Edits to a minibinder against the fatty acid-binding protein DegV

The target was the fatty acid-binding protein DegV from Bacillota, possibly a single domain of it.

Target sequence: MGNYLIVSDVTADLHMDVIKTYDVKMIPMMFRLDEKEYQQEADFKVFHEIDFYNQLRNGSTGSTSQITPYTYIEYFTPLLEAGHDVLYIAFSSGLSNTYQSSLVALEELKESFPDRKIHFIDSLAASAGEGLMIYYACLNREKGMTIEENEAWLLDNRLHFAHWVAVDDLHHLARGGRVSGATAIVGSALSIKPILHVDDEGHLLNVAKARGRKKSLNKLVEKMKETAIDPQDQVIMISHADSLDDVKYLIDKIKTDVGVKDVIVSDIGPVVGSHAGPGTIALFFLAKTRS

Starting binder sequence: SEVYYANVTDDDELLDTVLALIERAIERLRDGGDDDDRETIVIVDFSDEDDGDEARYIIRVQRLDDDDGNEFLVRIRIEDNGNSEEFEVRIN

This is the structural model for those sequences.
Amino acid sequence: MGNYLIVSDVTADLHMDVIKTYDVKMIPMMFRLDEKEYQQEADFKVFHEIDFYNQLRNGSTGSTSQITPYTYIEYFTPLLEAGHDVLYIAFSSGLSNTYQSSLVALEELKESFPDRKIHFIDSLAASAGEGLMIYYACLNREKGMTIEENEAWLLDNRLHFAHWVAVDDLHHLARGGRVSGATAIVGSALSIKPILHVDDEGHLLNVAKARGRKKSLNKLVEKMKETAIDPQDQVIMISHADSLDDVKYLIDKIKTDVGVKDVIVSDIGPVVGSHAGPGTIALFFLAKTRS
Amino acid sequence: SEVYYANVTDDDELLDTVLALIERAIERLRDGGDDDDRETIVIVDFSDEDDGDEARYIIRVQRLDDDDGNEFLVRIRIEDNGNSEEFEVRIN
């Protein structure tokens, strides 16, 4: 009973084994696929049932909505009534207004529960980069860190969680407005694969390009080799949008060229995947810098 | 027909180089005469010495006959390891 709850949202794409082992609480989020609304939950049940990425490949479009202050109050109130203190790790403010929405809820929750410790953190992270931060927060709690110590550690270290993203489908980026249609047609003809990262403000930026899929994955490993902190001692994360064969290649290349303690592989869920598109692979690790 | 040529060795530069040469070809075709100069050819060779990755892009930029005279057809042919693909885009 002396321990605080660690809470996040489903954009963390966190593997169910981590959730169960550390009793992580995951706030569901709404997404729409064409005209139908769905809720992404931590267990990925809806994601599997609707065959999400094949629907995107067949021309369906996805959209998402942020968590409202009302939803935050509904979610946290029973946890606080039960006497729990809470540490919430939010999806990057550089990618969504969800964190700002949580701050509105936080004011009311603090008024209603003045004797509870309620800490909300902007992760400046996404997908399993956010997930890797949650994993480290869980390890910190296991070592006996207080909620204040864990919050301080996260704030001090959040910019060391590198996010390197290989996008496969340039036409999907064009549908989302990130590139023009003509640029997407020319880029696809050249087999150009964009490489993105999350910057120090929590924005997802296109920062490099590779000719061909295999070379794009190799560039992710090169960035890991250049920037990772003691990678032989790290558990790293990989998330993917229905690209398991390429994940196997990436893991083999990482083991050969860099070396790591372990790898946790998760699916990119439909909330993130509505924006990332099928074929996306993302690599997450502790680094000196995010660049 | 006029031919623009570039040799690119950096993956990161390839798309921007191709787009810049297409734009230059379009500007030439807008400013040019009306005889057999209705097409500009852009040839881009890509070669990565580190892994032996090579491709040739043969890009035909053609001014189309329309009332405003500002529509262009861009056809991109890729020659890669004996294989060939072709793509089209219309630019206004």

All structures were predicted, and each effect came from comparing modelled interfaces rather than from measurement.

The first mutant combined L19N and E88R and was predicted to impair binding. Binder Leu19, in helix 1, had packed against Thr183 and Val186 on a target helix, while Glu88, in strand 5, only grazed the target's Ile185. The mutant could not be placed with confidence. A polar amide is a poor substitute for leucine against nonpolar surface, which made L19N the likelier cause, though the edits were not tested apart.

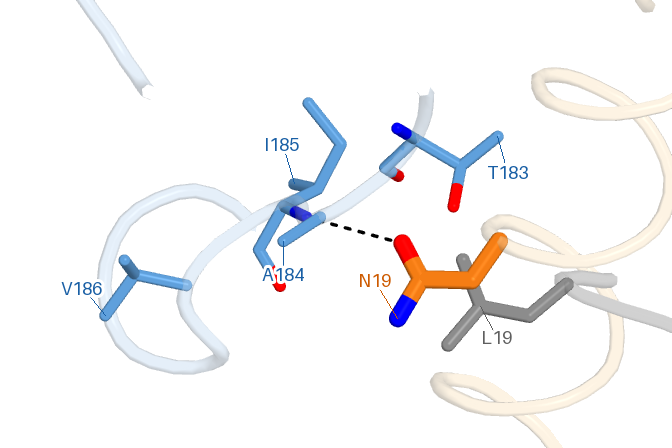
L19N beside target Thr183, Ile185 and Val186, with the old side chain gray, the new one orange and target residues blue. Only one of the repeated predictions is pictured each time, with dashes for its possible hydrogen bonds; the text follows the consensus of the predictions, so the two can differ.

With D11Y and V18W, both in helix 1, the modelled interface deteriorated. Binder Asp11 had rested against the target's Ala210, hydrogen-bonded to the backbone of Arg211 and formed a salt bridge with Lys215. Binder Val18 had touched target Leu190. No reliable pose emerged. Tyrosine gave up the charge, and either large ring may have crowded a site that suited a short side chain.

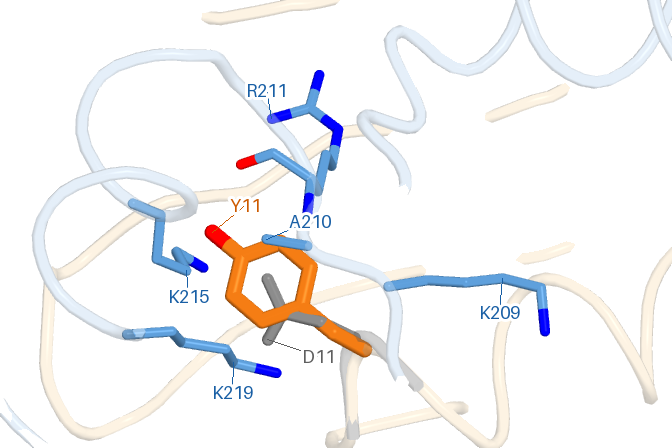
D11Y laid onto the parent's pose, near target Ala210, Arg211 and Lys215.

D51Q with E54D was predicted to be tolerated, and the parent sequence was kept. In a binder loop, Gln51 still lay against target Lys215 but lacked the salt bridge made by Asp51. Position 54, in strand 3, only brushed target Arg211 with either acid. Neighboring binder carboxylates also served Lys215, which may explain why this bridge seemed dispensable.

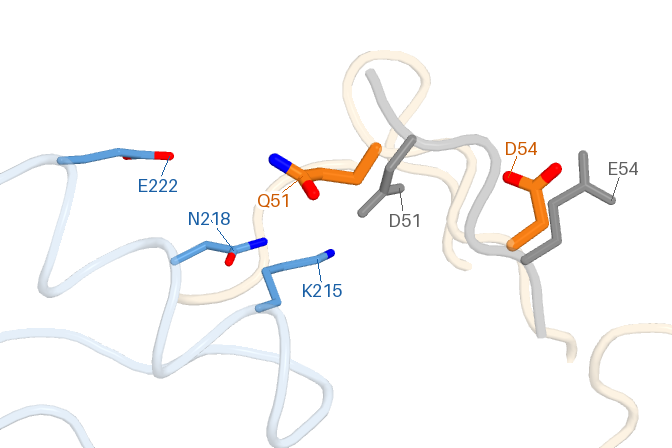
D51Q and E54D with target Lys215, Asn218 and Glu222.

The pair D16E and D53G was computed to be unfavorable. Binder Asp16, in helix 1, had made only glancing contact with target Lys209, whereas Asp53, in strand 3, had bridged to both Arg211 and Lys215 of the target. The mutant's placement was uncertain. Glycine removed that carboxylate and may also have loosened the strand, although a contribution from D16E could not be excluded.

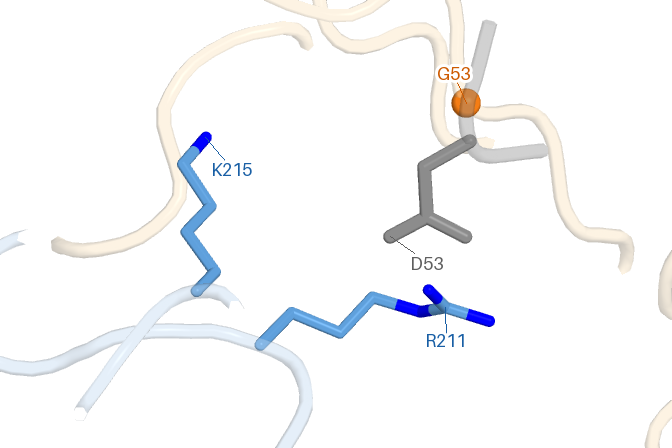
D53G beside target Arg211 and Lys215.

F46P together with E54D was predicted to be severely damaging. Binder Phe46, in strand 2, had lain against target Arg211, and the mutant had no convincing pose. Since E54D had already appeared in a tolerated mutant, suspicion fell on the proline. It removed the aromatic face and, lacking a backbone NH, probably disturbed the binder's sheet.

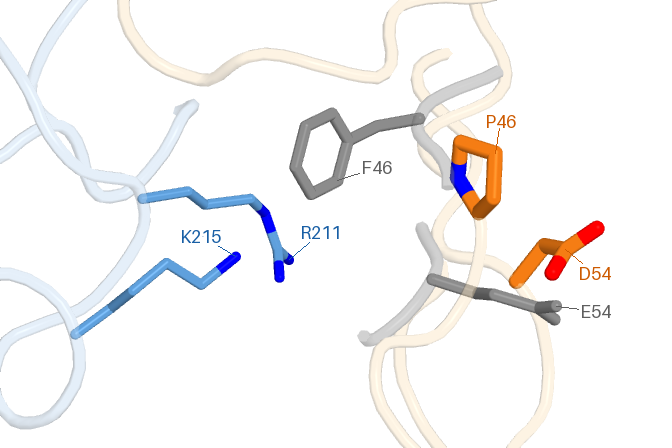
F46P and E54D laid onto the parent's pose, with target Arg211 and Lys215.

The modelled interface also deteriorated with D11S, L15A and A55G. Binder Leu15, in helix 1, had reached across the target's Val186, Gly187, Ile192 and Lys209, while Ala55, in strand 3, sat at the fringe of target Arg211. No dependable pose was found. Alanine could hardly fill the leucine's space, serine lacked the charge of Asp11, and glycine is a weak strand former, so any of the three might have contributed.

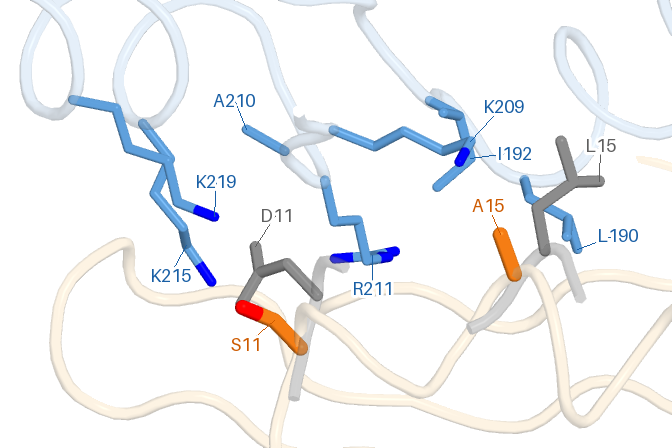
L15A and D11S laid onto the parent's pose, near target Ile192, Lys209, Arg211 and Lys215.

D12E with E49L was predicted to improve binding, and this mutant became the parent sequence. In helix 1, binder Asp12 had hydrogen-bonded to the backbone of target Lys209. Glu12 kept that bond, settled against the target's Ala208 and Lys209, and reached Lys219 for a salt bridge. The extra methylene offered a plausible explanation. Loop position 49 had no persistent target contact before or after, but an indirect effect remained possible.

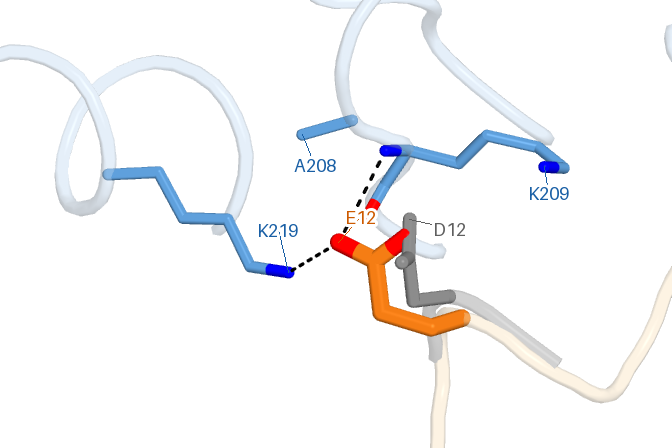
D12E with target Ala208, Lys209 and Lys219.

G32L, D37E and D80E together left predicted binding essentially unchanged and were not retained. Binder positions 32, in helix 1, and 37, in a loop, stayed clear of the target. In strand 4, Glu80 bridged to target Arg211 just as Asp80 had. Elsewhere, binder Asp11 gained contact with Arg211 and Asp16 paired with target Lys209, while Asp53 lost its bridge to target Lys215.

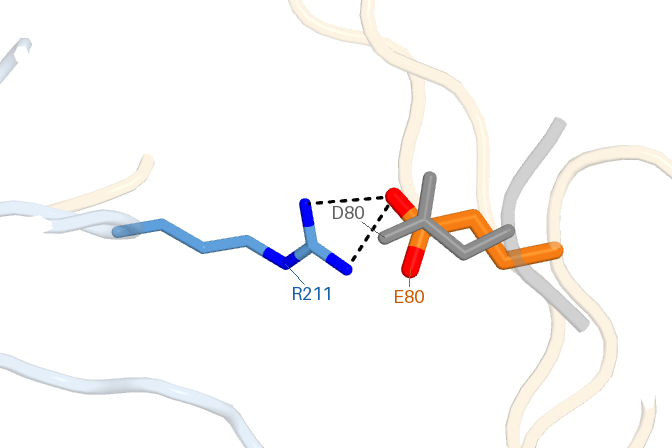
D80E beside target Arg211.

Combining D16M and V18I in helix 1 was computed to be strongly unfavorable. Binder Asp16 had been marginal to target Lys209, Val18 had packed on target Leu190, and the mutant yielded no trustworthy pose. Both replacements tried at position 18 were larger than valine, hinting at limited room, but neither was tested alone. The old contacts did not explain so large an effect.

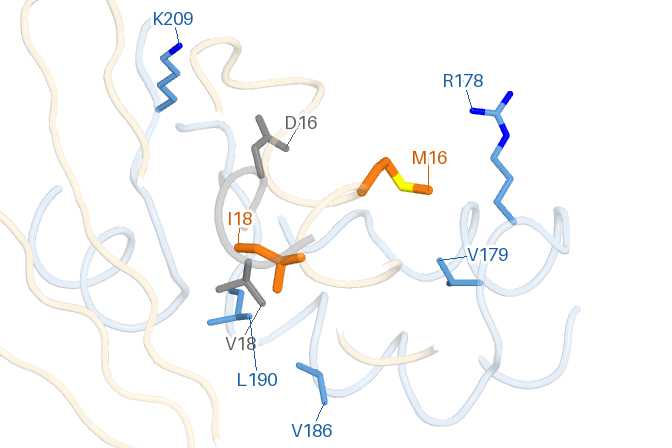
V18I and D16M with target Val186, Leu190 and Lys209.

With F46Y and V89F the modelled interface improved, and both edits entered the parent sequence. Binder Tyr46 preserved the ring's contact with target Arg211 and added a hydrogen bond to Lys215, as its hydroxyl would allow. In strand 5, Val89 had touched only target Ile185, whereas Phe89 covered Val186 as well. Either edit could have helped. Binder Asp11 also gained contact with Arg211, and Glu12 lost its bridge to target Lys219, suggesting that this bridge was not essential.

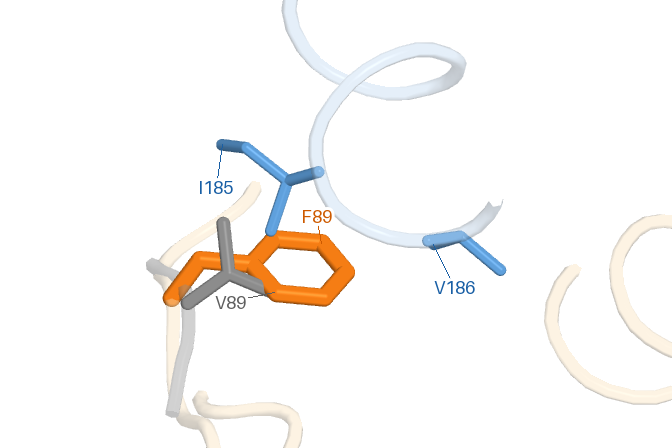
V89F against target Ile185 and Val186.

L14I and F89W were jointly predicted to be damaging. In helix 1, binder Ile14 met the target's Ile192 and Arg211 as Leu14 had, and Trp89 still covered target Ile185 and Val186. Binder Ile76 even gained contact with target Leu190. The contacts therefore did not account for the decline. Beta branching in the helix or the bulkier indole may have made the fit less comfortable.

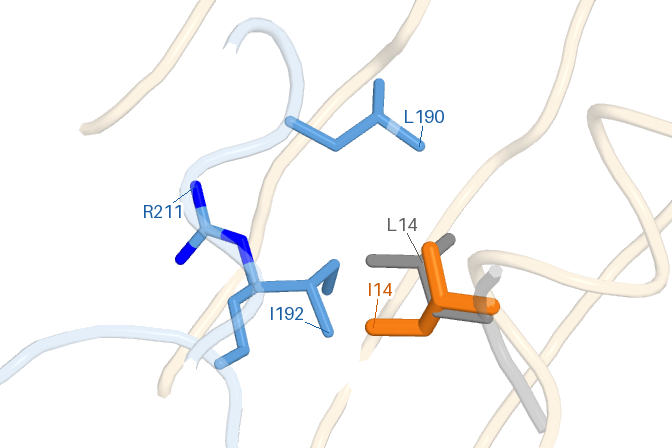
L14I among target Leu190, Ile192 and Arg211.

The mutant carrying D11V, D16E and D48W was predicted to impair binding. Binder Val11 lay against the target's Lys209 and Ala210 but lost the aspartate's backbone hydrogen bond to Arg211 and salt bridge to Lys215. In strand 2, Trp48 made no lasting contact where Asp48 had also bridged to Lys215, and Glu16 was disengaged too. Binder Leu14 lost its hold on target Ile192 and Arg211. Binder Glu12 traded packing on Lys209 for a salt bridge, and Asp53 gained packing on Lys215, but these apparently could not offset the removal of acids from this basic patch.

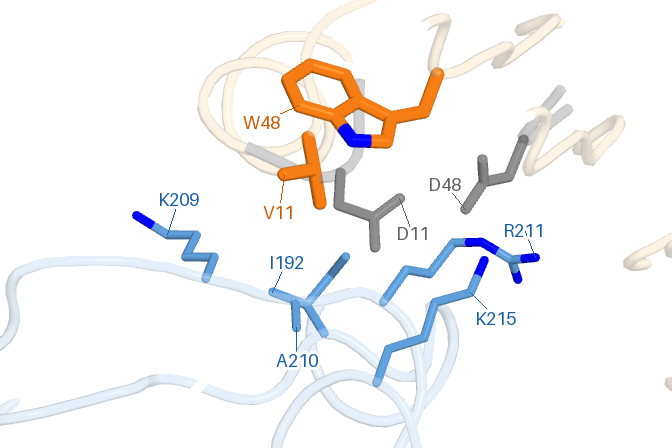
D11V and D48W near target Lys209, Ala210, Arg211 and Lys215.

A55V with F87H was computed to be favorable and was carried forward. Binder Val55 only skimmed target Arg211, like the alanine before it, and His87, in strand 5, sat on target Ala189 as Phe87 had. Binder Asp48 gained packing against target Lys215, while Asp53 lost its bridge to it. These shifts gave no clear explanation, although valine's preference for strands may have steadied the sheet.

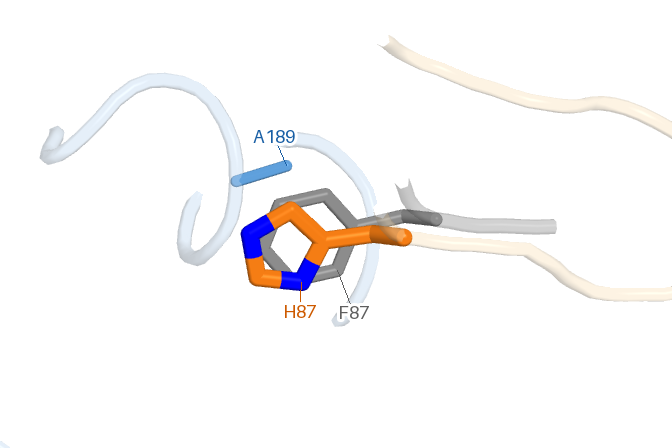
F87H beside target Ala189.

The combination of G32L, I78S and D80E was predicted to be advantageous and became the parent sequence. Binder Asp80 had by then lost steady contact with the target, and the longer Glu80 restored the salt bridge to Arg211. Ser78, in strand 4, gave up the isoleucine's contact with target Ala189, and Leu32 remained off the interface. Binder Asp11 gained packing on target Lys215 and Leu14 on Leu190, while Leu15 left target Ile192. G32L and D80E had earlier appeared in a neutral mutant, so the gain may have depended on I78S or on the changed background.

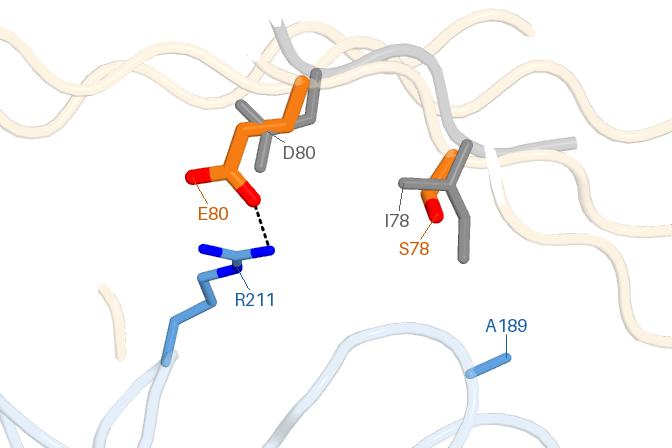
D80E and I78S with target Ala189 and Arg211.

E13V and D66N were predicted to be tolerated, with no net gain, and were not kept. Neither binder position 13, in helix 1, nor loop position 66 engaged the target before or after. Binder Val55 lost contact with target Arg211 at little apparent cost.

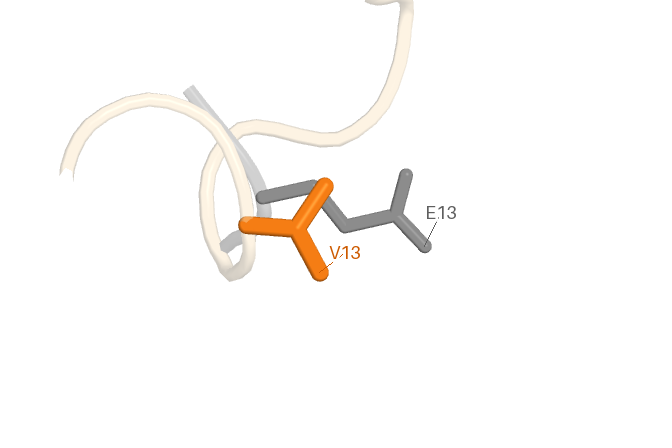
E13V, with no target residue near enough to be drawn.

The best design carried D12E, G32L, F46Y, E49L, A55V, I78S, D80E, F87H and V89F. Its interface was confidently modelled, and its predicted binding was far better than that of the starting design.

Final binder sequence: SEVYYANVTDDEELLDTVLALIERAIERLRDLGDDDDRETIVIVDYSDLDDGDEVRYIIRVQRLDDDDGNEFLVRIRSEENGNSEEHEFRIN

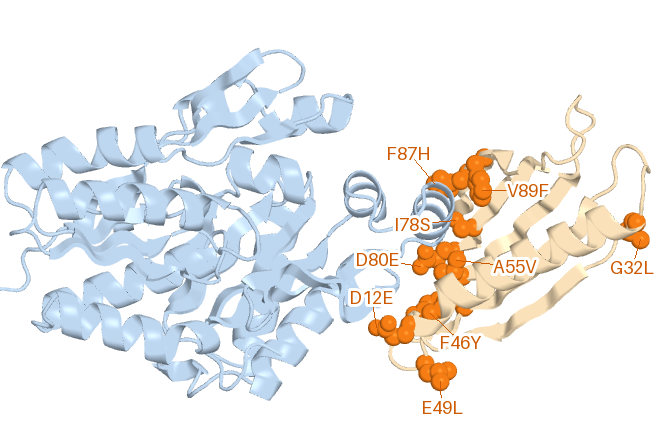
The final complex, with the target pale blue, the binder pale orange and side chains that differ from the start shown as orange spheres.

Overall, the predictions favored nonpolar cover for the target surface from Thr183 to Ile192. Binder Leu14, Leu15, Val18 and Leu19 supplied it from helix 1, and Ile76 and Phe89 from the sheet, while histidine at position 87 sufficed against target Ala189. Around the target's Lys209, Arg211 and Lys215, they favored well-placed acids and tyrosines. Binder Asp11 and Glu12 bonded to the target backbone, Asp11 and Asp48 bridged to Lys215, and Glu80 bridged to Arg211. Binder Tyr46 and Tyr57 combined packing with hydrogen bonding, the latter to both Arg211 and the backbone of target Leu190.

Because edits always came in groups, the cautions rest on inference. The predictions argued against removing the acids at binder positions 11 and 48, putting small or polar residues in place of the helix leucines, enlarging Val18, going beyond phenylalanine at position 89, and introducing proline or glycine into the contacting strands.